Design review of a minibinder against MraZ

The starting design is a 63-residue minibinder that lays two helices and their connecting loop against the transcriptional regulator MraZ from Planctomycetaceae. All structures and binding effects described here are computed, not measured.

Target sequence, possibly one domain of the protein: MPLTGTFQRSLDDKQRLSLPKSFRDELVSEEAPELFLAPETDQSLSLFSADTFNRRAQRLEQDPAVQGRAKNYLRLYYSQAEQVEPDSQGRIRVPERLLKFAGVSQDVVLLGVNDHVELWDRARWESFLSEHSPAFDRLVSEAFS

Starting binder: MKYSKAQQKRIDKAVDVLDAAFDALMPNGEMDVENIDQELFQAFLTALAHLMNTVEKFRKENQ

In silico complex, binder last:
Amino acid sequence: MPLTGTFQRSLDDKQRLSLPKSFRDELVSEEAPELFLAPETDQSLSLFSADTFNRRAQRLEQDPAVQGRAKNYLRLYYSQAEQVEPDSQGRIRVPERLLKFAGVSQDVVLLGVNDHVELWDRARWESFLSEHSPAFDRLVSEAFS
Amino acid sequence: MKYSKAQQKRIDKAVDVLDAAFDALMPNGEMDVENIDQELFQAFLTALAHLMNTVEKFRKENQ
């Protein structure tokens, strides 16, 4: 099922956040319970299932137009990702290095983006929306309040 | 996957940009992945995303 929706969360004193149940149900499997949190564009983070994380790399590495030239790029990308695993209460701990990369203080927004989740600092997400859709920003502010 | 000449040229340019961004992270042939320059890393991520999006767009066009 495609991941959709927007959820507001706050980090606790141990830098953990609760994953929405709909996201946990789609991302976590008994065969591969681990998730991968990686730096992404716009100073956001992406959270992937193990399957999706591996498949995205394989697709680029195996493309004949790029074959043989993607390996080092993927090594760098993977070296900056972190494995995380939800605890018994469905929380993940976000490593401090990734929080610093994303500029997250305490409040975050989680976005379902088809096959993965994006994690943004809440203020930066609202600023991003305001820049691209002023009318949408007003509607979002009213709906989330 | 079979790309047109024009599509391949666009992919090659995207790879060239990505190569340049990657090389900037290794000015002396070495990379300190634990102390990576964050602005250069952002440029790398942007170039990588552009390549991935370009490939995906052309794959859809060719289906």

On the binder's first helix, V15 meets target R69, while L18, D19 and F22 gather around target Y73. The connecting loop reaches target L76 and Q80. On the second helix, F41 and L45 cover a patch including target P39 and F101, L48 rests against target Y77, and M52 and V55 lie beside target R56 and D63, respectively. Each variant is made from the running best, initially this design.

Bottom line on L to F at position 18 with F to N at position 22: far poorer predicted binding. Both original side chains touch target Y73, and F22 also covers target N72 and L76. The variant cannot be placed reliably, so either crowding at 18 or the loss of a nonpolar ring at 22 could be responsible.

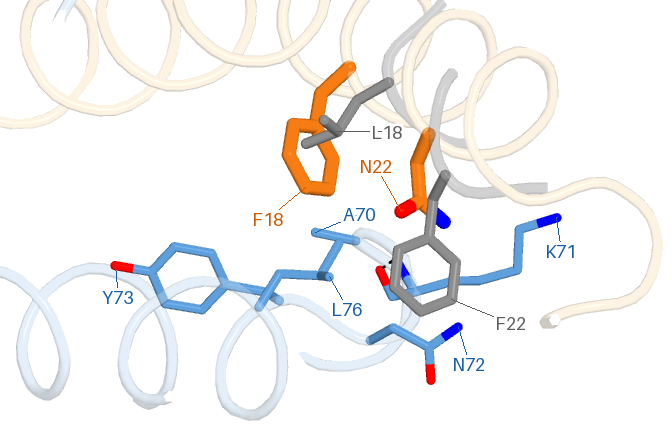
Binder L to F at position 18 and F to N at position 22 near target N72, Y73 and L76, with old side chains gray, new ones orange and target residues blue. The close-ups each come from a single predicted structure, whose polar contacts are dashed; the description keeps to bonds found in a majority of the models.

After Q to I at position 42 and L to Y at position 45, predicted affinity is lower. Position 42 still touches target F101. Y45 hydrogen bonds to the backbone of target A81 but gives up target E40 and F101, and neighboring binder F41 loses target P39, L76 and F101. The larger tyrosine may disturb this patch, though its effect is not isolated.

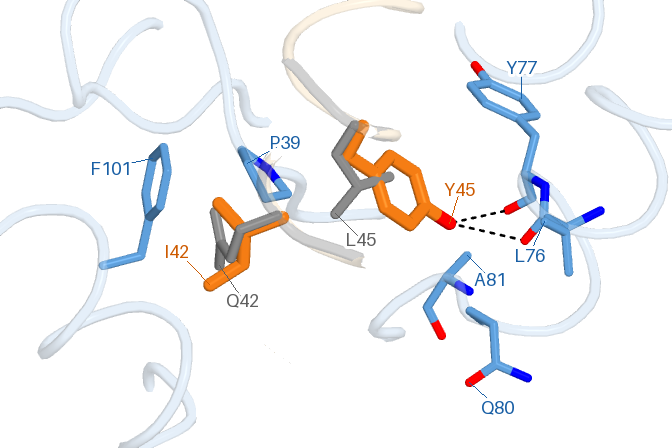
Binder Q to I at position 42 and L to Y at position 45 near target P39, Y77, A81 and F101.

The short version for L to M at position 45: likely no change in predicted binding. Methionine keeps target P39 and Y77 and trades target E40 and F101 for A38. A flexible, nonpolar chain seems an adequate substitute, but the running best keeps leucine.

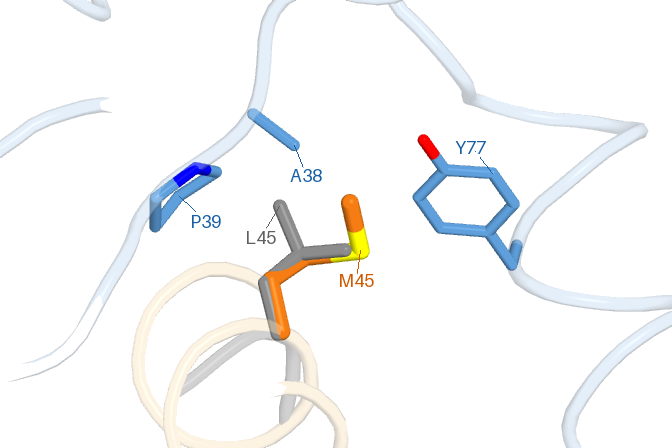
Binder L to M at position 45 beside target A38, P39 and Y77.

Binding-wise, the variant with V to N at position 55 is predicted to be improved. Valine only rests against target D63, whereas asparagine hydrogen bonds to it. Offering the carboxylate a polar partner plausibly helps in this background, although contacts also shift elsewhere. The change is carried forward.

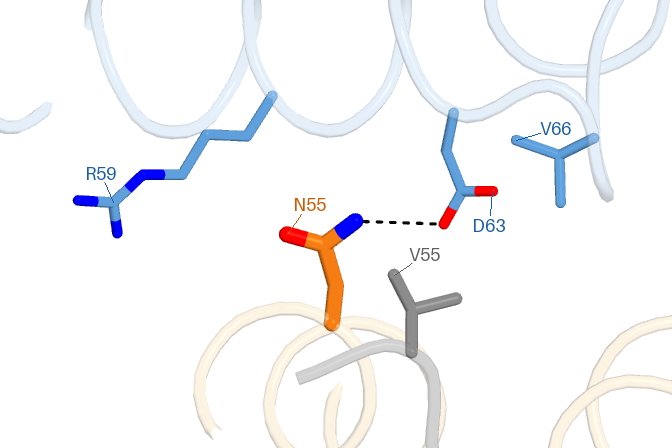
Binder V to N at position 55 beside target R59, D63 and V66.

With L to P at position 25, F to M at position 41 and L to F at position 45 in place, predicted binding is far weaker than for the running best. No dependable bound structure emerges. L25 only grazes target L76, but proline could distort the first helix, while the other changes reshape the surface facing target P39 and F101.

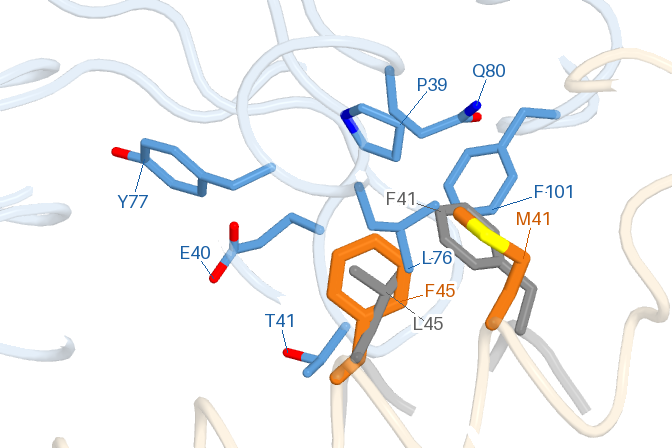
Binder F to M at position 41 and L to F at position 45 near target P39, Y77, Q80 and F101.

Bottom line on V to F at position 15 with I to L at position 36: improved predicted binding. Where valine reaches only target R69, phenylalanine spans target V66, R69, A70 and Y73. Loop position 36 stays against target Q80, and target R69 switches its salt bridge from binder D19 to D12. The ring's wider coverage is a plausible contributor, but the changes come as a pair, and both are kept.

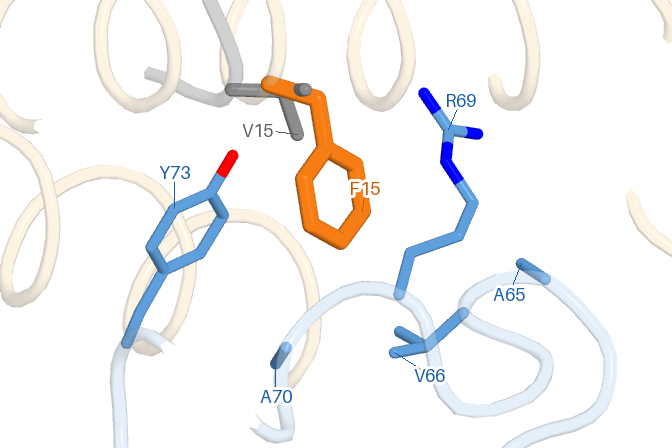
Binder V to F at position 15 among target V66, R69, A70 and Y73.

After Y to F at position 3, L to G at position 36 and F to V at position 44, predicted affinity is far lower. The changes remove the hydroxyl near target D63, the side chain against target Q80 and the ring against target Y73 and L76. Lost nonpolar bulk may be the cause, but the variant's placement is too uncertain to tell.

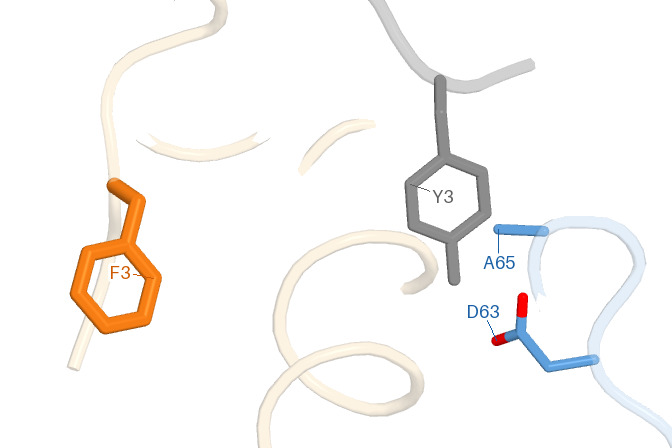
Binder Y to F at position 3 near target D63 and A65.

The short version for D to G at position 19, A to R at position 49 and M to E at position 52: better expected binding. Glycine gives up a hydrogen bond to target Y73. Where alanine only brushes target T41, R49 forms a salt bridge with target E40 and a hydrogen bond with target Y77, though it nears the positive target R56. E52 replaces methionine's packing against that arginine with a salt bridge. Better charge pairing may account for the gain, and all three changes are carried forward.

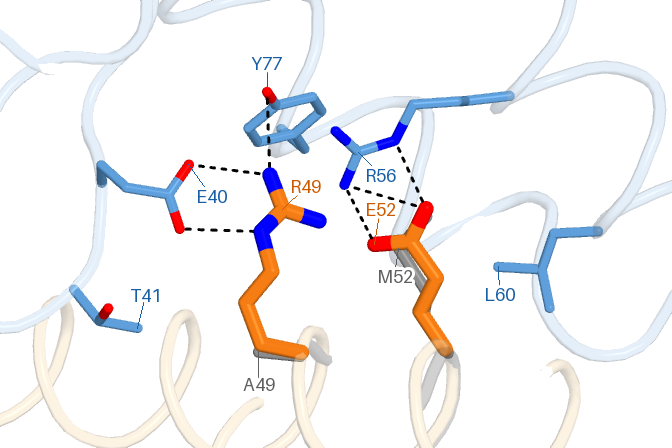
Binder A to R at position 49 and M to E at position 52 near target E40, R56 and Y77.

Binding-wise, the variant with F to V at position 15, L to G at position 45 and L to H at position 48 is predicted to be severely impaired. It has no trustworthy bound arrangement. The ring beside target Y73 goes, as do both leucines against target Y77, which suggests too little nonpolar surface remains. Glycine may also loosen the second helix.

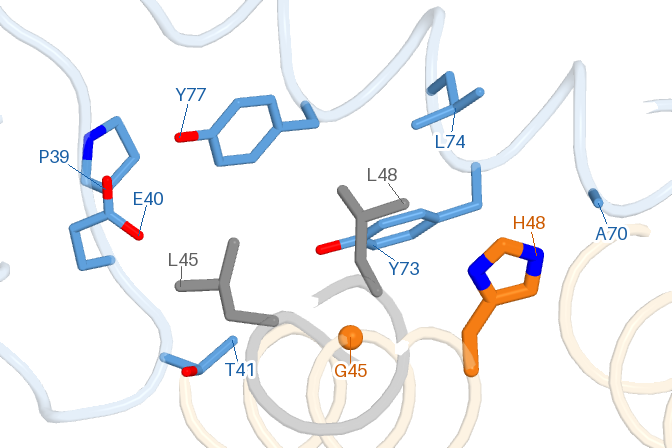
Binder L to G at position 45 and L to H at position 48 near target P39, Y73 and Y77.

With G to T at position 19, M to I at position 31 and L to M at position 48 in place, modelled binding is weaker than for the running best. T19 hydrogen bonds to target Y73, I31 keeps the loop's contact with target L76, and M48 reaches target Y73 and L74 as well as Y77. These apparent gains do not explain the decline.

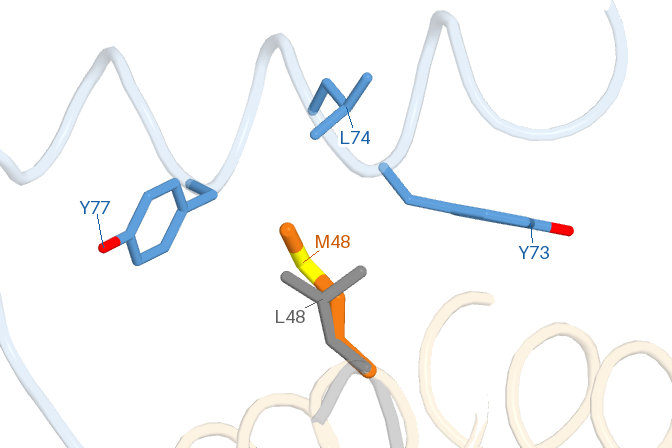
Binder L to M at position 48 beside target Y73, L74 and Y77.

Bottom line on D to E at position 12, F to V at position 22 and E to D at position 52: far poorer predicted binding. The acidic swaps preserve charge but alter the reach toward target R69 and R56, and valine is probably too short to cover target N72, Y73 and L76. Without a reliable complex, the new contacts are unknown.

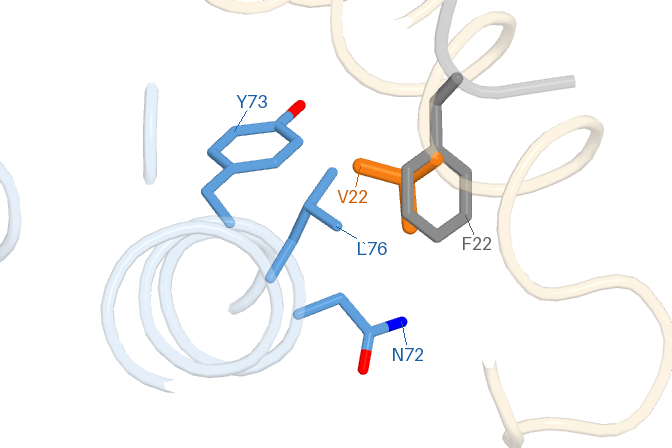
Binder F to V at position 22 near target N72, Y73 and L76.

After Q to W at position 8, F to Q at position 22 and Q to L at position 42, computed affinity is lower. W8 loses glutamine's hydrogen bond to the backbone of target A65 and hardly engages the surface. Q22 retains target Y73 but not N72 or L76, and L42 loses hydrogen bonds to the backbone of target D42 and Q43. The thinner contact along the first helix is a plausible cause.

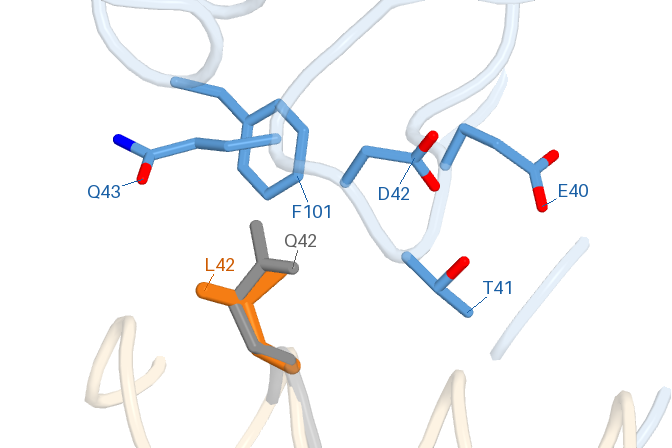
Binder Q to L at position 42 near target T41, Q43 and F101.

The short version for L to S at position 18, F to I at position 22 and L to M at position 48: much worse expected binding. S18 adds a hydrogen bond to target Y73, and M48 touches that ring as well as target Y77. However, I22 loses target L76, and the backbone of binder V33 loses its bond to target Q80. A new polar contact apparently cannot make up for smaller side chains here.

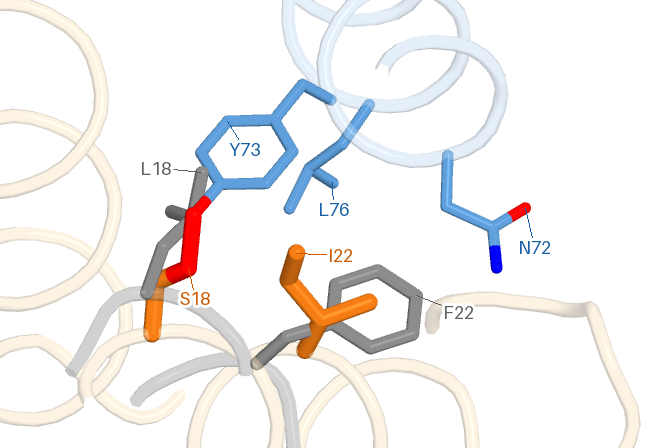
Binder L to S at position 18 and F to I at position 22 near target N72, Y73 and L76.

Binding-wise, the variant with Y to F at position 3 is predicted to be essentially unchanged. This residue near the binder's N terminus keeps target A65 but loses its hydrogen bond and packing with target D63. The hydroxyl looks dispensable, which points to positions 36 and 44 in the earlier variant that shares this change.

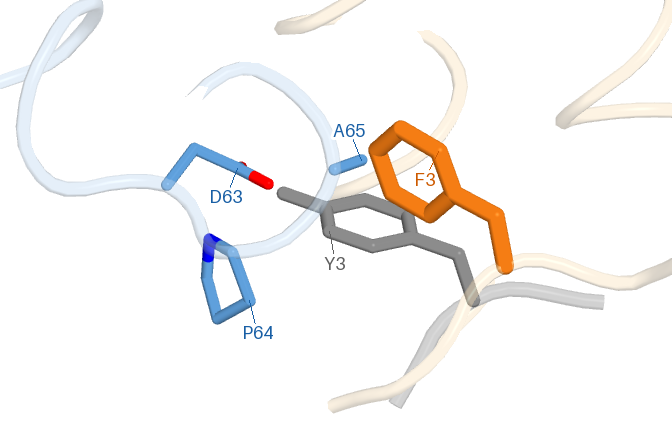
Binder Y to F at position 3 beside target D63, P64 and A65.

With Q to L at position 42 and N to V at position 55 in place, predicted binding is about the same as for the running best. Both positions keep their packing but lose their hydrogen bonds, while binder E56 gains a salt bridge with target R59. That may compensate, or asparagine's earlier advantage may depend on the surrounding sequence.

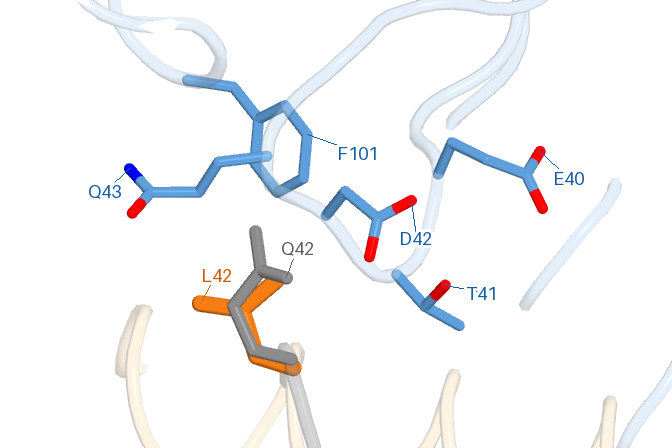
Binder Q to L at position 42 beside target D42, Q43 and F101.

Bottom line on R to E at position 49: predicted binding is about the same. Glutamate gives up the bonds to target E40 and Y77, but hydrogen bonds to target T41 and removes the like-charge pairing with target R56. Since either charge serves, the earlier gain may owe more to position 52 or 19.

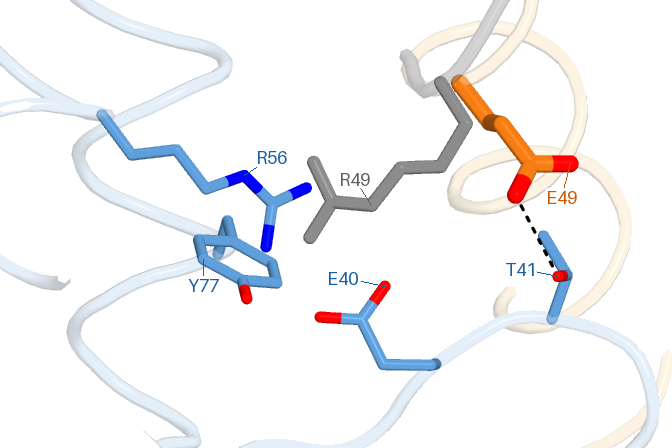
Binder R to E at position 49 near target E40, T41, R56 and Y77.

After F to V at position 15, F to L at position 41 and N to Y at position 55, modelled affinity is far lower. V15 touches only target A65 and V66, and L41 loses target P39 and Q80. Y55 still hydrogen bonds to target D63, so the loss of the two phenylalanine rings is the likelier explanation.

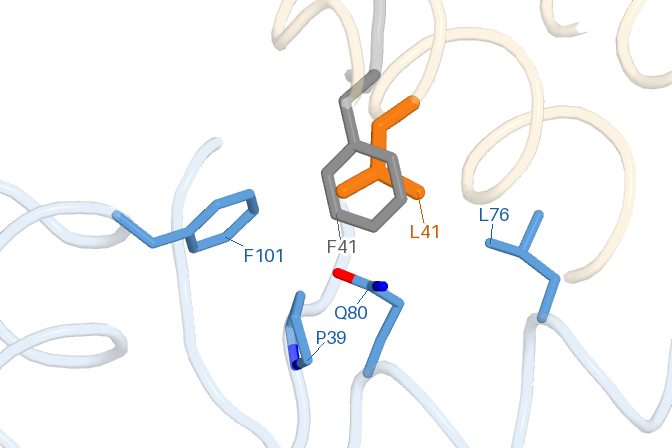
Binder F to L at position 41 among target P39, L76, Q80 and F101.

The short version for Q to L at position 42 alone: likely no change in computed binding. Leucine stays against target Q43 and F101 without glutamine's hydrogen bonds to the target backbone. Those bonds seem optional, which supports tracing the earlier decline to the accompanying changes at positions 8 and 22.

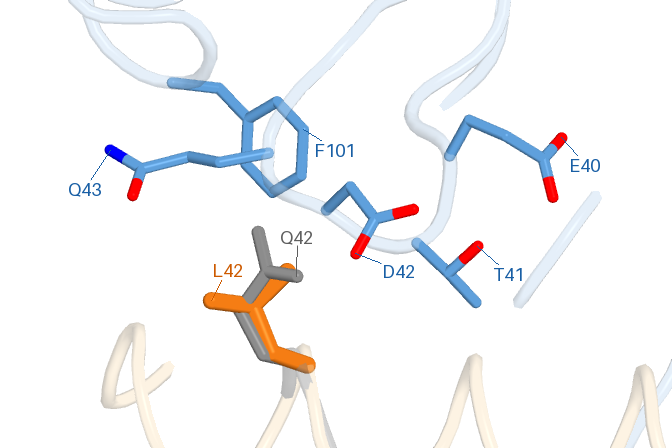
Binder Q to L at position 42 with target T41, D42, Q43 and F101.

Binding-wise, the variant with V to Y at position 33 is predicted to be impaired. This loop residue keeps its backbone hydrogen bond to target Q80 and adds contact with target L76 and S79, while binder Q42 loses target F101. The contacts offer no clear reason for the result.

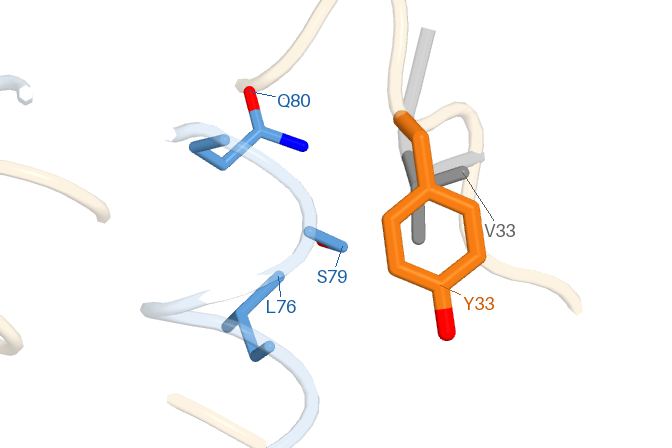
Binder V to Y at position 33 beside target L76, S79 and Q80.

The best design overall differs from the start in carrying F15, G19, L36, R49, E52 and N55. It is predicted to bind far better than the starting design, with a confidently modelled interface.

Final binder: MKYSKAQQKRIDKAFDVLGAAFDALMPNGEMDVENLDQELFQAFLTALRHLENTNEKFRKENQ

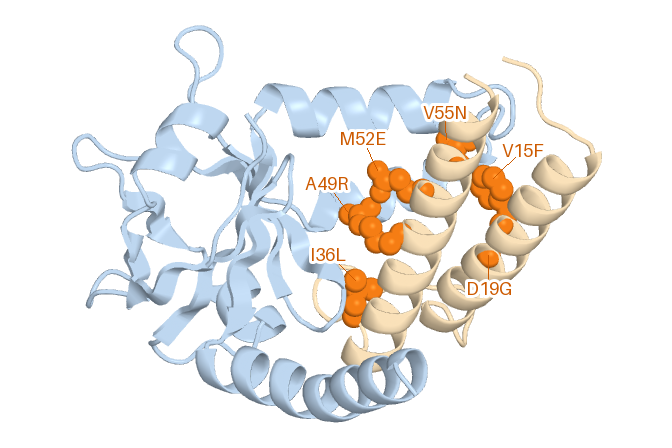
The whole final complex, with the target pale blue, the binder pale orange and side chains that differ from the start as orange spheres.

The predictions favor broad nonpolar coverage of the target helix bearing Y73, L76 and Y77, extending to target P39 and F101. On the binder, that means phenylalanine at 15, 22, 41 and 44, supported by leucine at 18 and 48 and leucine or methionine at 45. Most of this evidence comes from combined changes, but every variant that replaces F22 fares worse. In the loop, the favored arrangement keeps V33 and an aliphatic side chain at 36 beside target Q80.

Around that core, the predictions are consistent with acidic binder residues at 12 and 52 facing target R69 and R56, and with asparagine at 55 facing target D63, though its benefit appears to depend on context. Binder positions 3, 42 and 49 each tolerate a change that removes polar bonds. The predictions argue against shrinking the core side chains or making them polar, against tyrosine at 33, and more tentatively against aromatic rings at 45 or proline at 25. Added contacts alone are a poor guide, since several variants gain them and are still predicted to bind less well.